# Antibody Fv variants against a Pseudomonas DUF3077 domain-containing protein

The target was a DUF3077 domain-containing protein from Pseudomonas.

Target sequence: MTKKLVPDPPTSSPVPIAAHDLNHFEMQLNQVYDVLRCATAIAYECADNLQGQPRDLAMGSMHLIGHARKMVHELLDQLQPVVPDTDGLAN

Starting Fv, numbered sequentially along each chain: VH: QVQLQESGPGLVKPSETLSLTCTVSGFTDDWAYYHWVRQAPGKGLEWLGVISDSGKTAYNTPFTSRLTISVDTSKNQFSLKLSSVTAADTAVYYCARSEGKVIEHWGQGTLVTVSS VL: EIVLTQSPDFQSVTPKEKVTITCRASQSVSFKLHWYQQKPDQSPKLLIKHASTLESGIPSRFSGSGSGTDFTLTINSLEAEDAATYYCQQSDILPQTFGQGTKLEIK

Co-folded model of the target and the binder:
């Protein structure tokens, strides 16, 4: 009778995500996107009232928030693209 | 804040091509989507199509043979060409912008009349 | 194509009253249903996105509900400035489509 000294690695397949769970994740991503858009607006208004180095820092913060928004947008587009991807003919 | 402005001829003859340009100004991101929507006098809104900043398009089914939407990112403009127009194409044409699937910014609209 | 059917087509309403407008989709659009207001000679204005999320700057008397095929826009205490045409719009399946509109007038 063979006895294993180390546990076998997990053998389970990933559980398919149900359609309602994907819709929930998409809704949550849309909410995150809106929060980041509000943060961009706040950073912009802050920068607009500053001069010199403090302004440069506020502008930098605004650009970093913008980068995060683009990442969320790309995730949302992968879940349900606004425009169908081309078959690689134009990309 | 984002602003959109339509421009182009207000009168187009039947069988000719309707050509409009939308100029986008204010703070924008490179990954937005740009739409054309029209409204015939006294009628509802009709979605015509969309273009991404990279030039990918999707058109409403009745317009796939007549409609071309294009983008010129160097000028912050996107354009509509609708060929072989008839009186049924008389409408107010709106350009619009979305940062996802929801259209959040609209131009003022421009009336285009198709008449001899 | 997903057909959006609004009800009613027209409603004459008294200020301060609660108004309900419905939108029914010919198939499920999950939560991807949005509401627009259009006043005469003006561009459409986004009110509600994703069925129930109020757009920034829109008065709290507006609310939305529903999912799947049945959606509702509610104006809890109508103001005179709310006289307009209201459209639902779905963004789940291309082509994007609009409802036929609901016109509200003040009595």
């Amino acid at each position: 009778m063979t006895k294993k000294l180390v546990p076998d690695p997990p053998t389970s397949s990933p559980v398919p995500i149900a359609a309602h769970d994907l819709n929930h994740f998409e809704m949550q991503l849309n909410q995150v996107y809106d929060v980041l858009r509000c943060a961009t607006a706040i950073a912009y208004e802050c920068a607009d009232n500053l001069q010199g180095q403090p302004r440069d820092l506020a502008m930098g913060s605004m650009h970093l928030i913008g980068h995060a928004r683009k990442m969320v947008h790309e995730l949302l587009d992968q879940l349900q693209p606004v425009v169908p991807d081309t078959d690689g003919l134009a990309n | 804040q984002v602003q959109l402005q339509e421009s182009g001829p207000g009168l187009v003859k039947p069988s000719e091509t309707l050509s409009l340009t939308c100029t986008v100004s204010g703070f924008t991101d490179d990954w937005a989507y740009y739409h054309w929507v029209r409204q015939a006098p006294g009628k509802g809104l009709e979605w015509l199509g969309v273009i991404s900043d990279s030039g990918k398009t999707a058109y409403n089914t009745p317009f796939t043979s007549r409609l071309t939407i294009s983008v010129d990112t160097s000028k912050n403009q996107f354009s509509l060409k609708l060929s072989s127009v008839t009186a049924a194409d008389t409408a107010v044409y709106y350009c619009a912008r979305s940062e996802g699937k929801v259209i959040e910014h609209w131009g003022q609209g421009t009336l285009v009349t198709v008449s001899s | 194509e997903i057909v959006l059917t609004q009800s009613p087509d027209f409603q004459s309403v008294t200020p301060k009253e609660k108004v309900t407008i419905t939108c029914r989709a010919s198939q499920s659009v999950s939560f991807k249903l949005h509401w627009y207001q259009q006043k005469p000679d003006q561009s459409p204005k986004l009110l509600i996105k994703h069925a129930s999320t109020l757009e920034s700057g829109i008065p709290s008397r507006f609310s939305g509900s529903g999912s799947g095929t049945d959606f509702t826009l509610t104006i809890n205490s109508l103001e005179a400035e709310d006289a307009a045409t209201y459209y639902c719009q779905q963004s789940d399946i291309l082509p994007q489509t609009f409802g036929q509109g609901t016109k509200l007038e003040i009595k």

All structures and effects described here came from comparing computed predictions, and none was measured.

## Heavy p.Trp31Pro/light p.Asp92Ser

The first candidate replaced heavy Trp31 in CDR-H1, which lay against target Arg69, Lys70 and His73, and light Asp92 in CDR-L3, which hydrogen-bonded to target Gln80. After both substitutions, predicted affinity was about the same, so the starting design remained the template, the best design so far and the basis for the next candidate.

Pro31 kept only His73, and Ser92 had no stable partner. Heavy Asp30 took over from Asp29 in pairing with target Arg69, and light Ser30 gained a hydrogen bond to target Asn23, perhaps offsetting the losses.

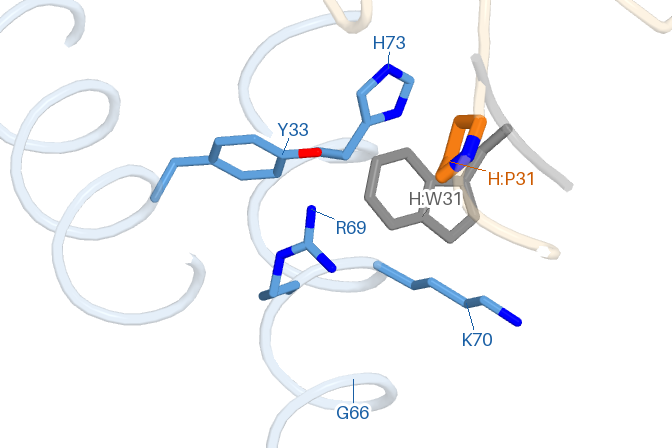
Heavy p.Trp31Pro, with the old side chain gray, the new one orange and target residues, including Arg69, Lys70 and His73, blue. Dashes in these pictures mark polar contacts in a single prediction; some don't hold up in repeat predictions, and the text doesn't count them.

## Heavy p.Trp31Tyr/light p.Leu94Arg

Heavy Trp31 became tyrosine, while light Leu94, a CDR-L3 residue resting on target Pro84, became arginine. The predicted outcome was a large loss of affinity. No reliable binding arrangement emerged, so contacts could not explain the loss or assign it to either substitution.

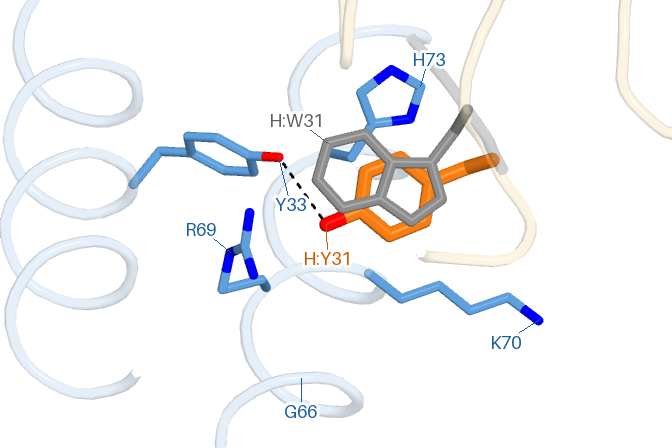
Heavy p.Trp31Tyr with target Arg69, Lys70 and His73.

## Heavy p.Asp29Trp

Tryptophan replaced heavy Asp29 in CDR-H1, which formed a salt bridge with target Arg69. This variant was predicted to bind more strongly and became the template. Trp29 lay against target Gly66 and Arg69. Glycine leaves an open patch on a helix, and covering it and the neighbouring arginine with a broad ring probably outweighed the lost charge pair.

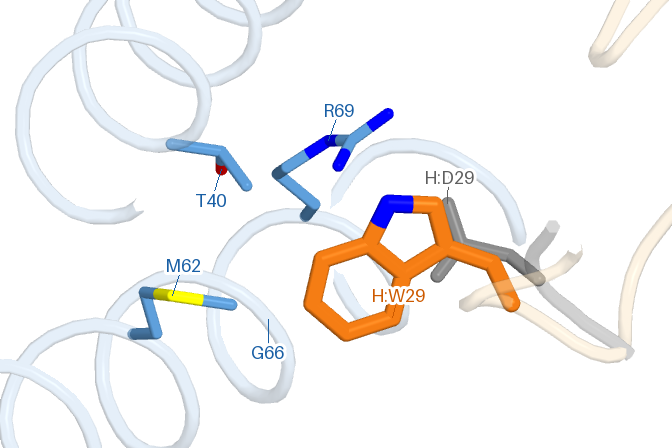
Heavy p.Asp29Trp with target Met62, Gly66 and Arg69.

## Heavy p.Ser52Ile

Heavy Ser52 in CDR-H2, which had no lasting target contact, became isoleucine. The effect on modelled binding was severely detrimental, and the antibody could not be placed with confidence. A bulkier, branched side chain may have disturbed the loop, although no contacts established this.

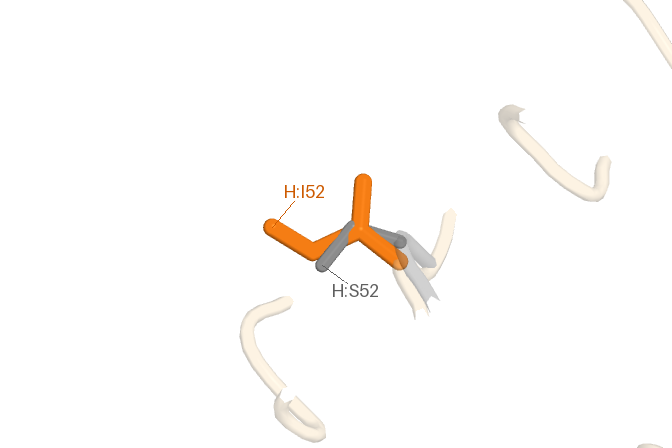
Heavy p.Ser52Ile, with the old binder superimposed on the new pose and no target residue near enough to draw.

## Heavy p.Trp31Glu

Glutamate replaced heavy Trp31, which in this template hydrogen-bonded to target Tyr33 besides covering Arg69, Lys70 and His73. After the substitution, predicted affinity was lower. Glu31 only grazed Lys70 and His73, suggesting that a complementary charge could not replace the ring's broad contact with this basic patch.

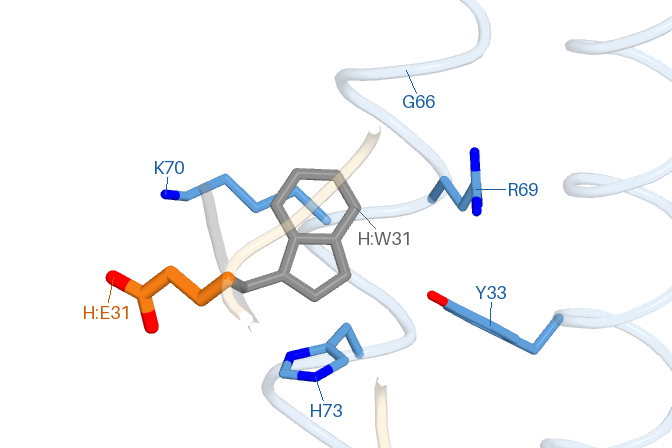
Heavy p.Trp31Glu with target Tyr33, Arg69, Lys70 and His73.

## Heavy p.Trp29Asn/p.Trp31Asp

Both CDR-H1 tryptophans, which together covered the target helix from Gly66 to His73, gave way to small polar residues. For this pair, the prediction was a loss of affinity. Asn29 scarcely reached target Arg69, while Asp31 held His73 through packing and a backbone hydrogen bond. Reduced coverage of the helix was the likely cause, though neither substitution was isolated.

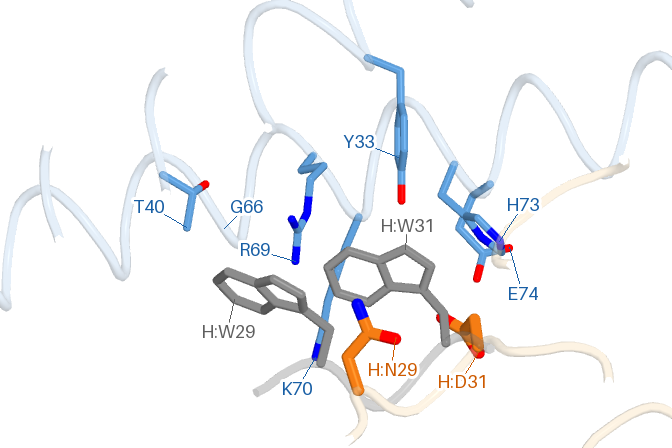
Heavy p.Trp29Asn/p.Trp31Asp with target Gly66, Arg69, Lys70 and His73.

## Heavy p.Asp30Ser

Heavy Asp30, lying between the tryptophans without a stable target partner, became serine. The variant was much like the template in predicted binding. Ser30 also stayed unengaged, so this side chain apparently contributed little here.

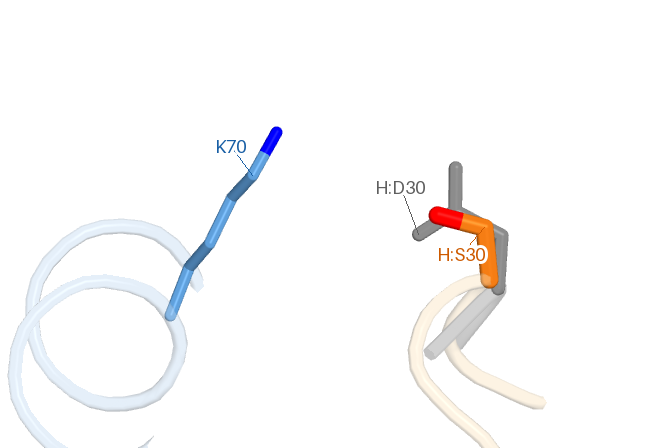
Heavy p.Asp30Ser with target Lys70.

## Heavy p.Trp31Pro

Proline again replaced heavy Trp31, this time as the sole substitution, removing the ring that met target Tyr33, Arg69, Lys70 and His73. The computed effect on binding was detrimental. Only the His73 contact survived, which probably accounted for the loss. The earlier, neutral proline candidate carried heavy Asp29 and light Ser92, so the cost appeared to depend on the surrounding sequence.

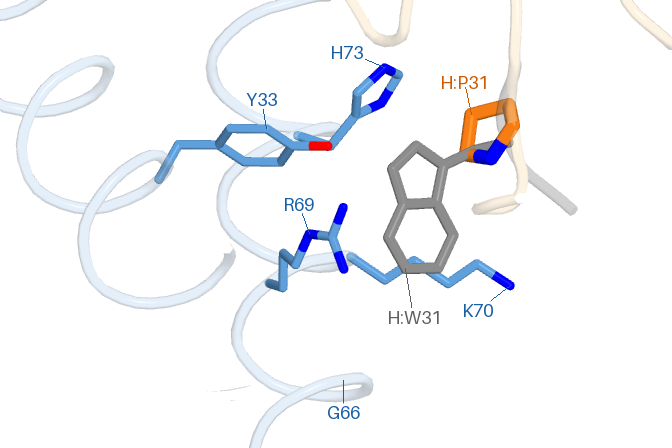
Heavy p.Trp31Pro with target Tyr33, Arg69, Lys70 and His73.

## Heavy p.Ala58Gly/light p.Thr53Ser

Heavy Ala58 in CDR-H2 brushed target Val83, and light Thr53 in CDR-L2 brushed target Asp34. After each lost a methyl group, expected affinity was essentially unchanged. Gly58 still skimmed Val83, Ser53 disengaged, and heavy Lys56 gained a hydrogen bond to the Val83 backbone. Both methyl groups seemed peripheral.

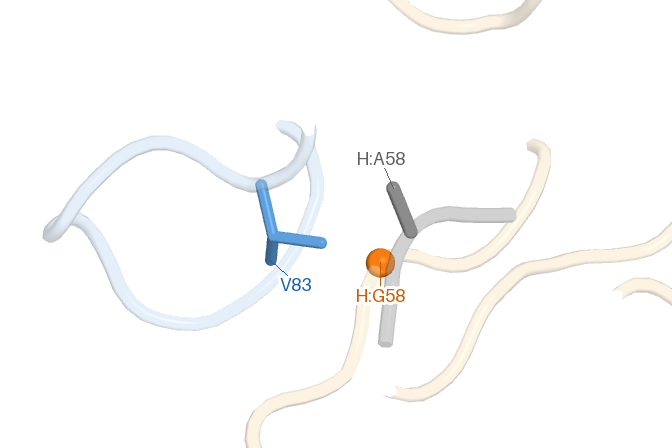
Heavy p.Ala58Gly with target Val83.

## Light p.Lys32His/p.Gln96Trp

Light Lys32 in CDR-L1, which formed a salt bridge with target Glu26 and leaned on Gln80, became histidine. Light Gln96 in CDR-L3, which had no consistent contact, became tryptophan. The predicted outcome was a gain of affinity, and both substitutions entered the template.

His32 hydrogen-bonded to Glu26 and lay against both Glu26 and Gln80. Trp96 reached target Val82, and heavy Lys56 gained a hydrogen bond to the target Val83 backbone. Adding nonpolar contact while keeping Glu26 paired plausibly helped, but the credit could not be divided.

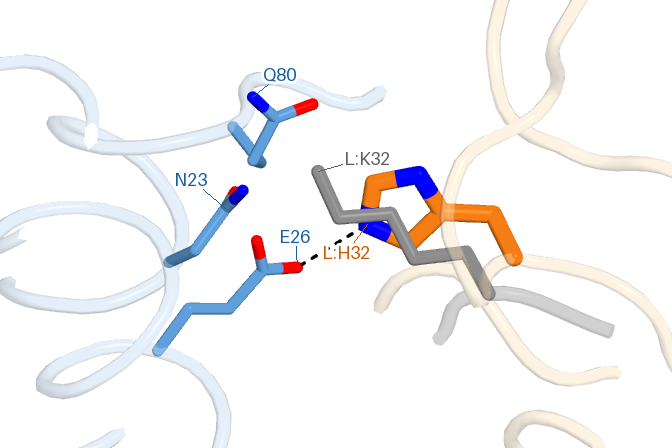
Light p.Lys32His with target Asn23, Glu26 and Gln80.

## Heavy p.Trp31Arg/p.Gly100Trp

Arginine replaced heavy Trp31 on the target's basic patch, and tryptophan replaced heavy Gly100 in CDR-H3, which grazed target Val82. This variant was predicted to be a far weaker binder than the template.

Arg31 met target His73 and formed a salt bridge with Asp77. Trp100 contacted target Glu26, Asn30 and Leu76 and hydrogen-bonded to the Gln80 backbone. Other polar contacts appeared too, but heavy Phe27 left target Met62, heavy Trp29 left Arg69, and heavy Lys56 lost its bond to Val83. The new contacts apparently came at the expense of a better existing fit.

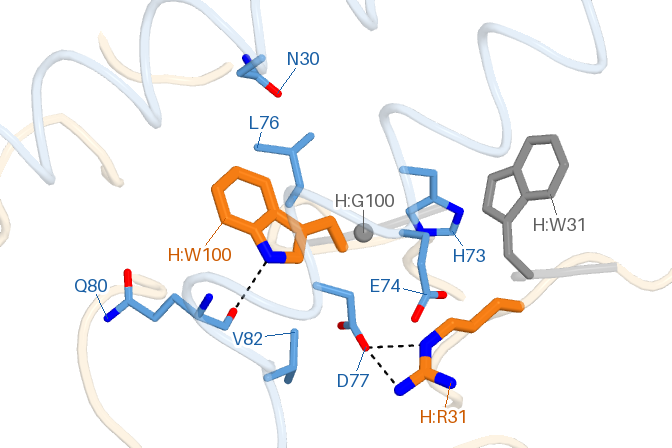
Heavy p.Trp31Arg/p.Gly100Trp with target Asn30, His73, Leu76, Asp77 and Gln80.

## Light p.Glu55Asp

Light Glu55 in CDR-L2, which paired with target Arg37 but lay near the similarly charged Asp34, was shortened to aspartate. The effect on predicted binding was neutral. Asp55 engaged neither residue, so an attraction and a repulsion may have disappeared together.

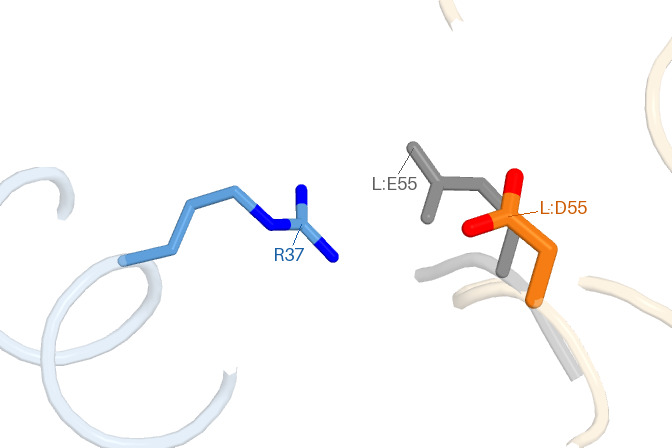
Light p.Glu55Asp with target Arg37.

## Light p.Asp92Ser

Light Asp92, by now only lightly touching target Gln80, became serine. After this single substitution, computed affinity was lower. Ser92 had no stable partner, and light His32 lost its packing against target Glu26 and Gln80. Asp92 may have positioned the histidine, which would fit the tolerance of serine in the first candidate, where light position 32 was lysine.

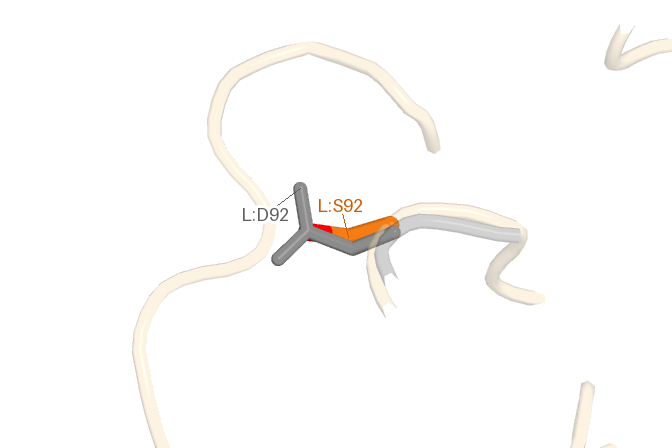
Light p.Asp92Ser, with no target residue near enough to draw.

## Heavy p.Glu104Leu/light p.Phe31Tyr

Heavy Glu104 in CDR-H3, just within reach of target Arg37, became leucine. Light Phe31 in CDR-L1, lying on target Glu26 and Met27, became tyrosine. The prediction was no appreciable change in affinity.

Leu104 settled against Arg37, and Tyr31 kept the ring contacts while hydrogen-bonding to target Glu26 and Asn30. However, heavy Glu99 lost its backbone hydrogen bond to target His73, and light His32 left Gln80, so gains and losses possibly balanced.

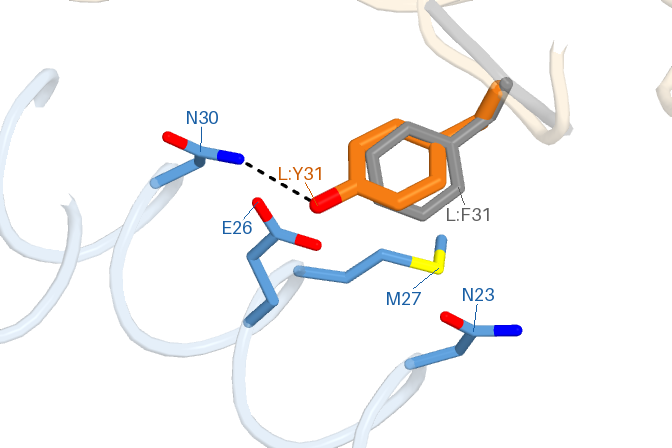
Light p.Phe31Tyr with target Glu26, Met27 and Asn30.

## Heavy p.Lys101Arg/light p.Ser30Asp

Arginine replaced heavy Lys101 in CDR-H3, which lay along target Gln80 and hydrogen-bonded to it. Aspartate replaced light Ser30 in CDR-L1, which skimmed target Asn23. The variant was modelled as a weaker binder than the template.

Arg101 stayed against Gln80 and bonded to the backbones of target Gln80 and Pro81, while Asp30 remained marginal. Heavy Thr64 reached target Ala90, but light His32 lost Gln80. These mixed changes offered no clear explanation.

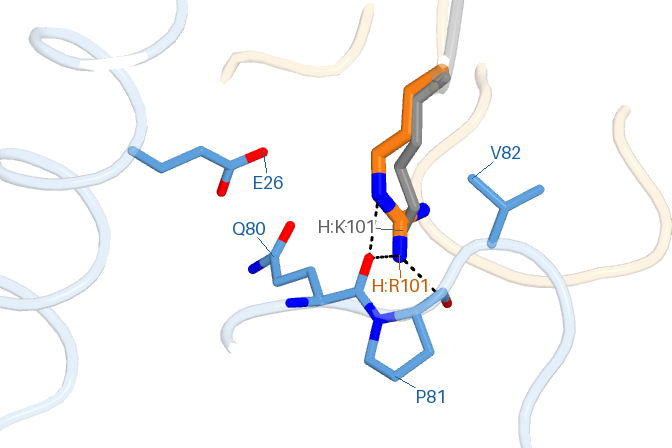
Heavy p.Lys101Arg with target Gln80, Pro81 and Val82.

## Heavy p.Glu99Asp/light p.Lys49His

Heavy Glu99 in CDR-H3, which engaged target Tyr33, Arg69 and His73, became aspartate. Light framework Lys49, which formed a salt bridge with target Asp34 close to the positive Arg37, became histidine. The expected effect on binding was strongly detrimental.

Asp99 retained Tyr33 and the Arg69 salt bridge but lost the backbone hydrogen bond to His73, and His49 hardly reached Asp34 or Arg37. Reduced reach at either position, or the lost lysine charge, could have been responsible.

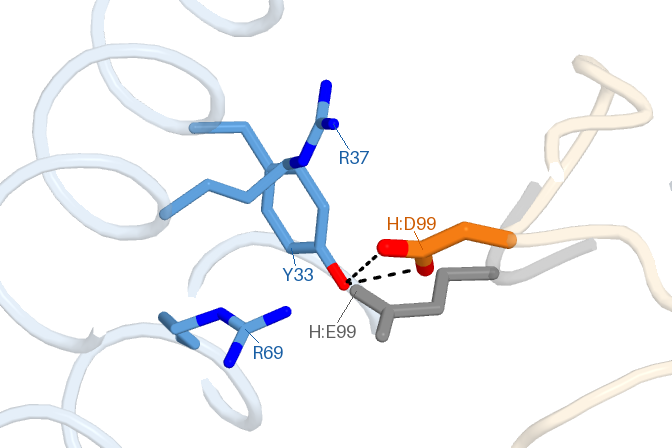
Heavy p.Glu99Asp with target Tyr33, Arg37 and Arg69.

## Heavy p.Lys56Tyr

Heavy Lys56 in CDR-H2 rested on target Val83, hydrogen-bonded to its backbone and formed a salt bridge with Asp85. After its replacement by tyrosine, predicted affinity was much lower. The resulting complex was too uncertain to interpret, although losing a flexible, positive partner for this target loop was a plausible cause.

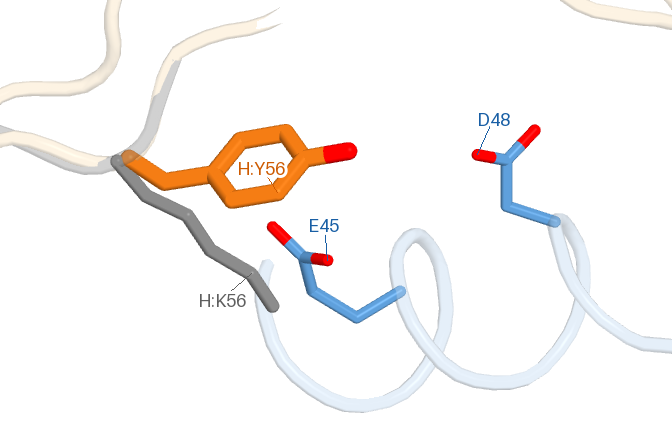
Heavy p.Lys56Tyr with target Glu45 and Asp48, the old binder superimposed on the new pose.

## Light p.Leu94Ala

Light Leu94 in CDR-L3, now resting against target Leu89, was trimmed to alanine. The predicted outcome was essentially no change in affinity. Ala94 made no lasting contact, and heavy Lys56 lost its hydrogen bond to target Val83, suggesting that neither interaction was essential.

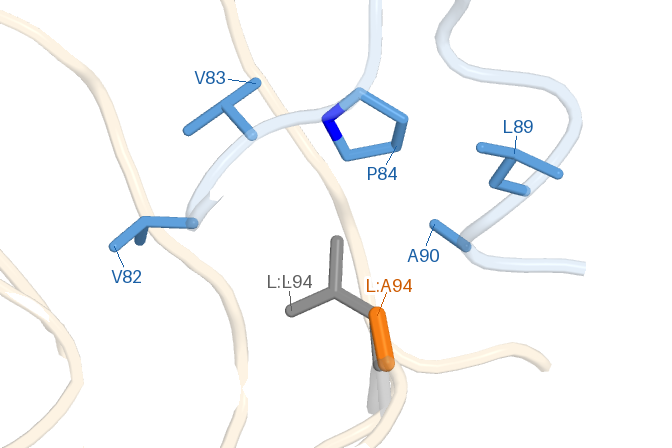
Light p.Leu94Ala with target Val83, Pro84 and Leu89.

## The final template and the target's preferences

The best design overall carried heavy p.Asp29Trp and light p.Lys32His/p.Gln96Trp. It was predicted to bind far better than the starting Fv, with moderate confidence in the modelled interface.

Final sequence: VH: QVQLQESGPGLVKPSETLSLTCTVSGFTWDWAYYHWVRQAPGKGLEWLGVISDSGKTAYNTPFTSRLTISVDTSKNQFSLKLSSVTAADTAVYYCARSEGKVIEHWGQGTLVTVSS VL: EIVLTQSPDFQSVTPKEKVTITCRASQSVSFHLHWYQQKPDQSPKLLIKHASTLESGIPSRFSGSGSGTDFTLTINSLEAEDAATYYCQQSDILPWTFGQGTKLEIK

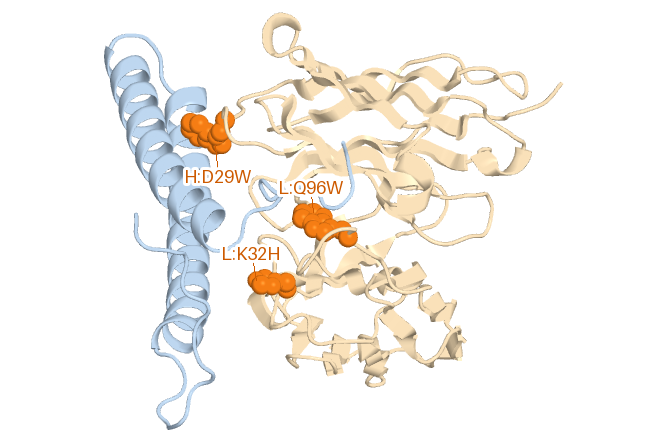
The whole final complex, with the target pale blue, the binder pale orange and side chains that differ from the start as orange spheres.

The predictions favored tryptophans at heavy 29 and 31, covering the target helix from Gly66 to His73. Acidic side chains fared worse there despite the basic surface. They also favored light His32 at target Glu26 and Gln80, apparently supported by light Asp92, together with light Trp96 on target Val82.

Long charged side chains appeared to carry much of the remaining interface: heavy Lys56 at target Val83 and Asp85 and, on the evidence of paired substitutions only, heavy Glu99 at Tyr33 and Arg69, heavy Lys101 at Gln80 and light Lys49 at Asp34.

Smaller residues were tolerated at heavy 30 and 58 and at light 53, 55 and 94. The predictions argued against removing the CDR-H1 tryptophans, exchanging those long charged residues, or adding bulk at heavy 52 and possibly heavy 100.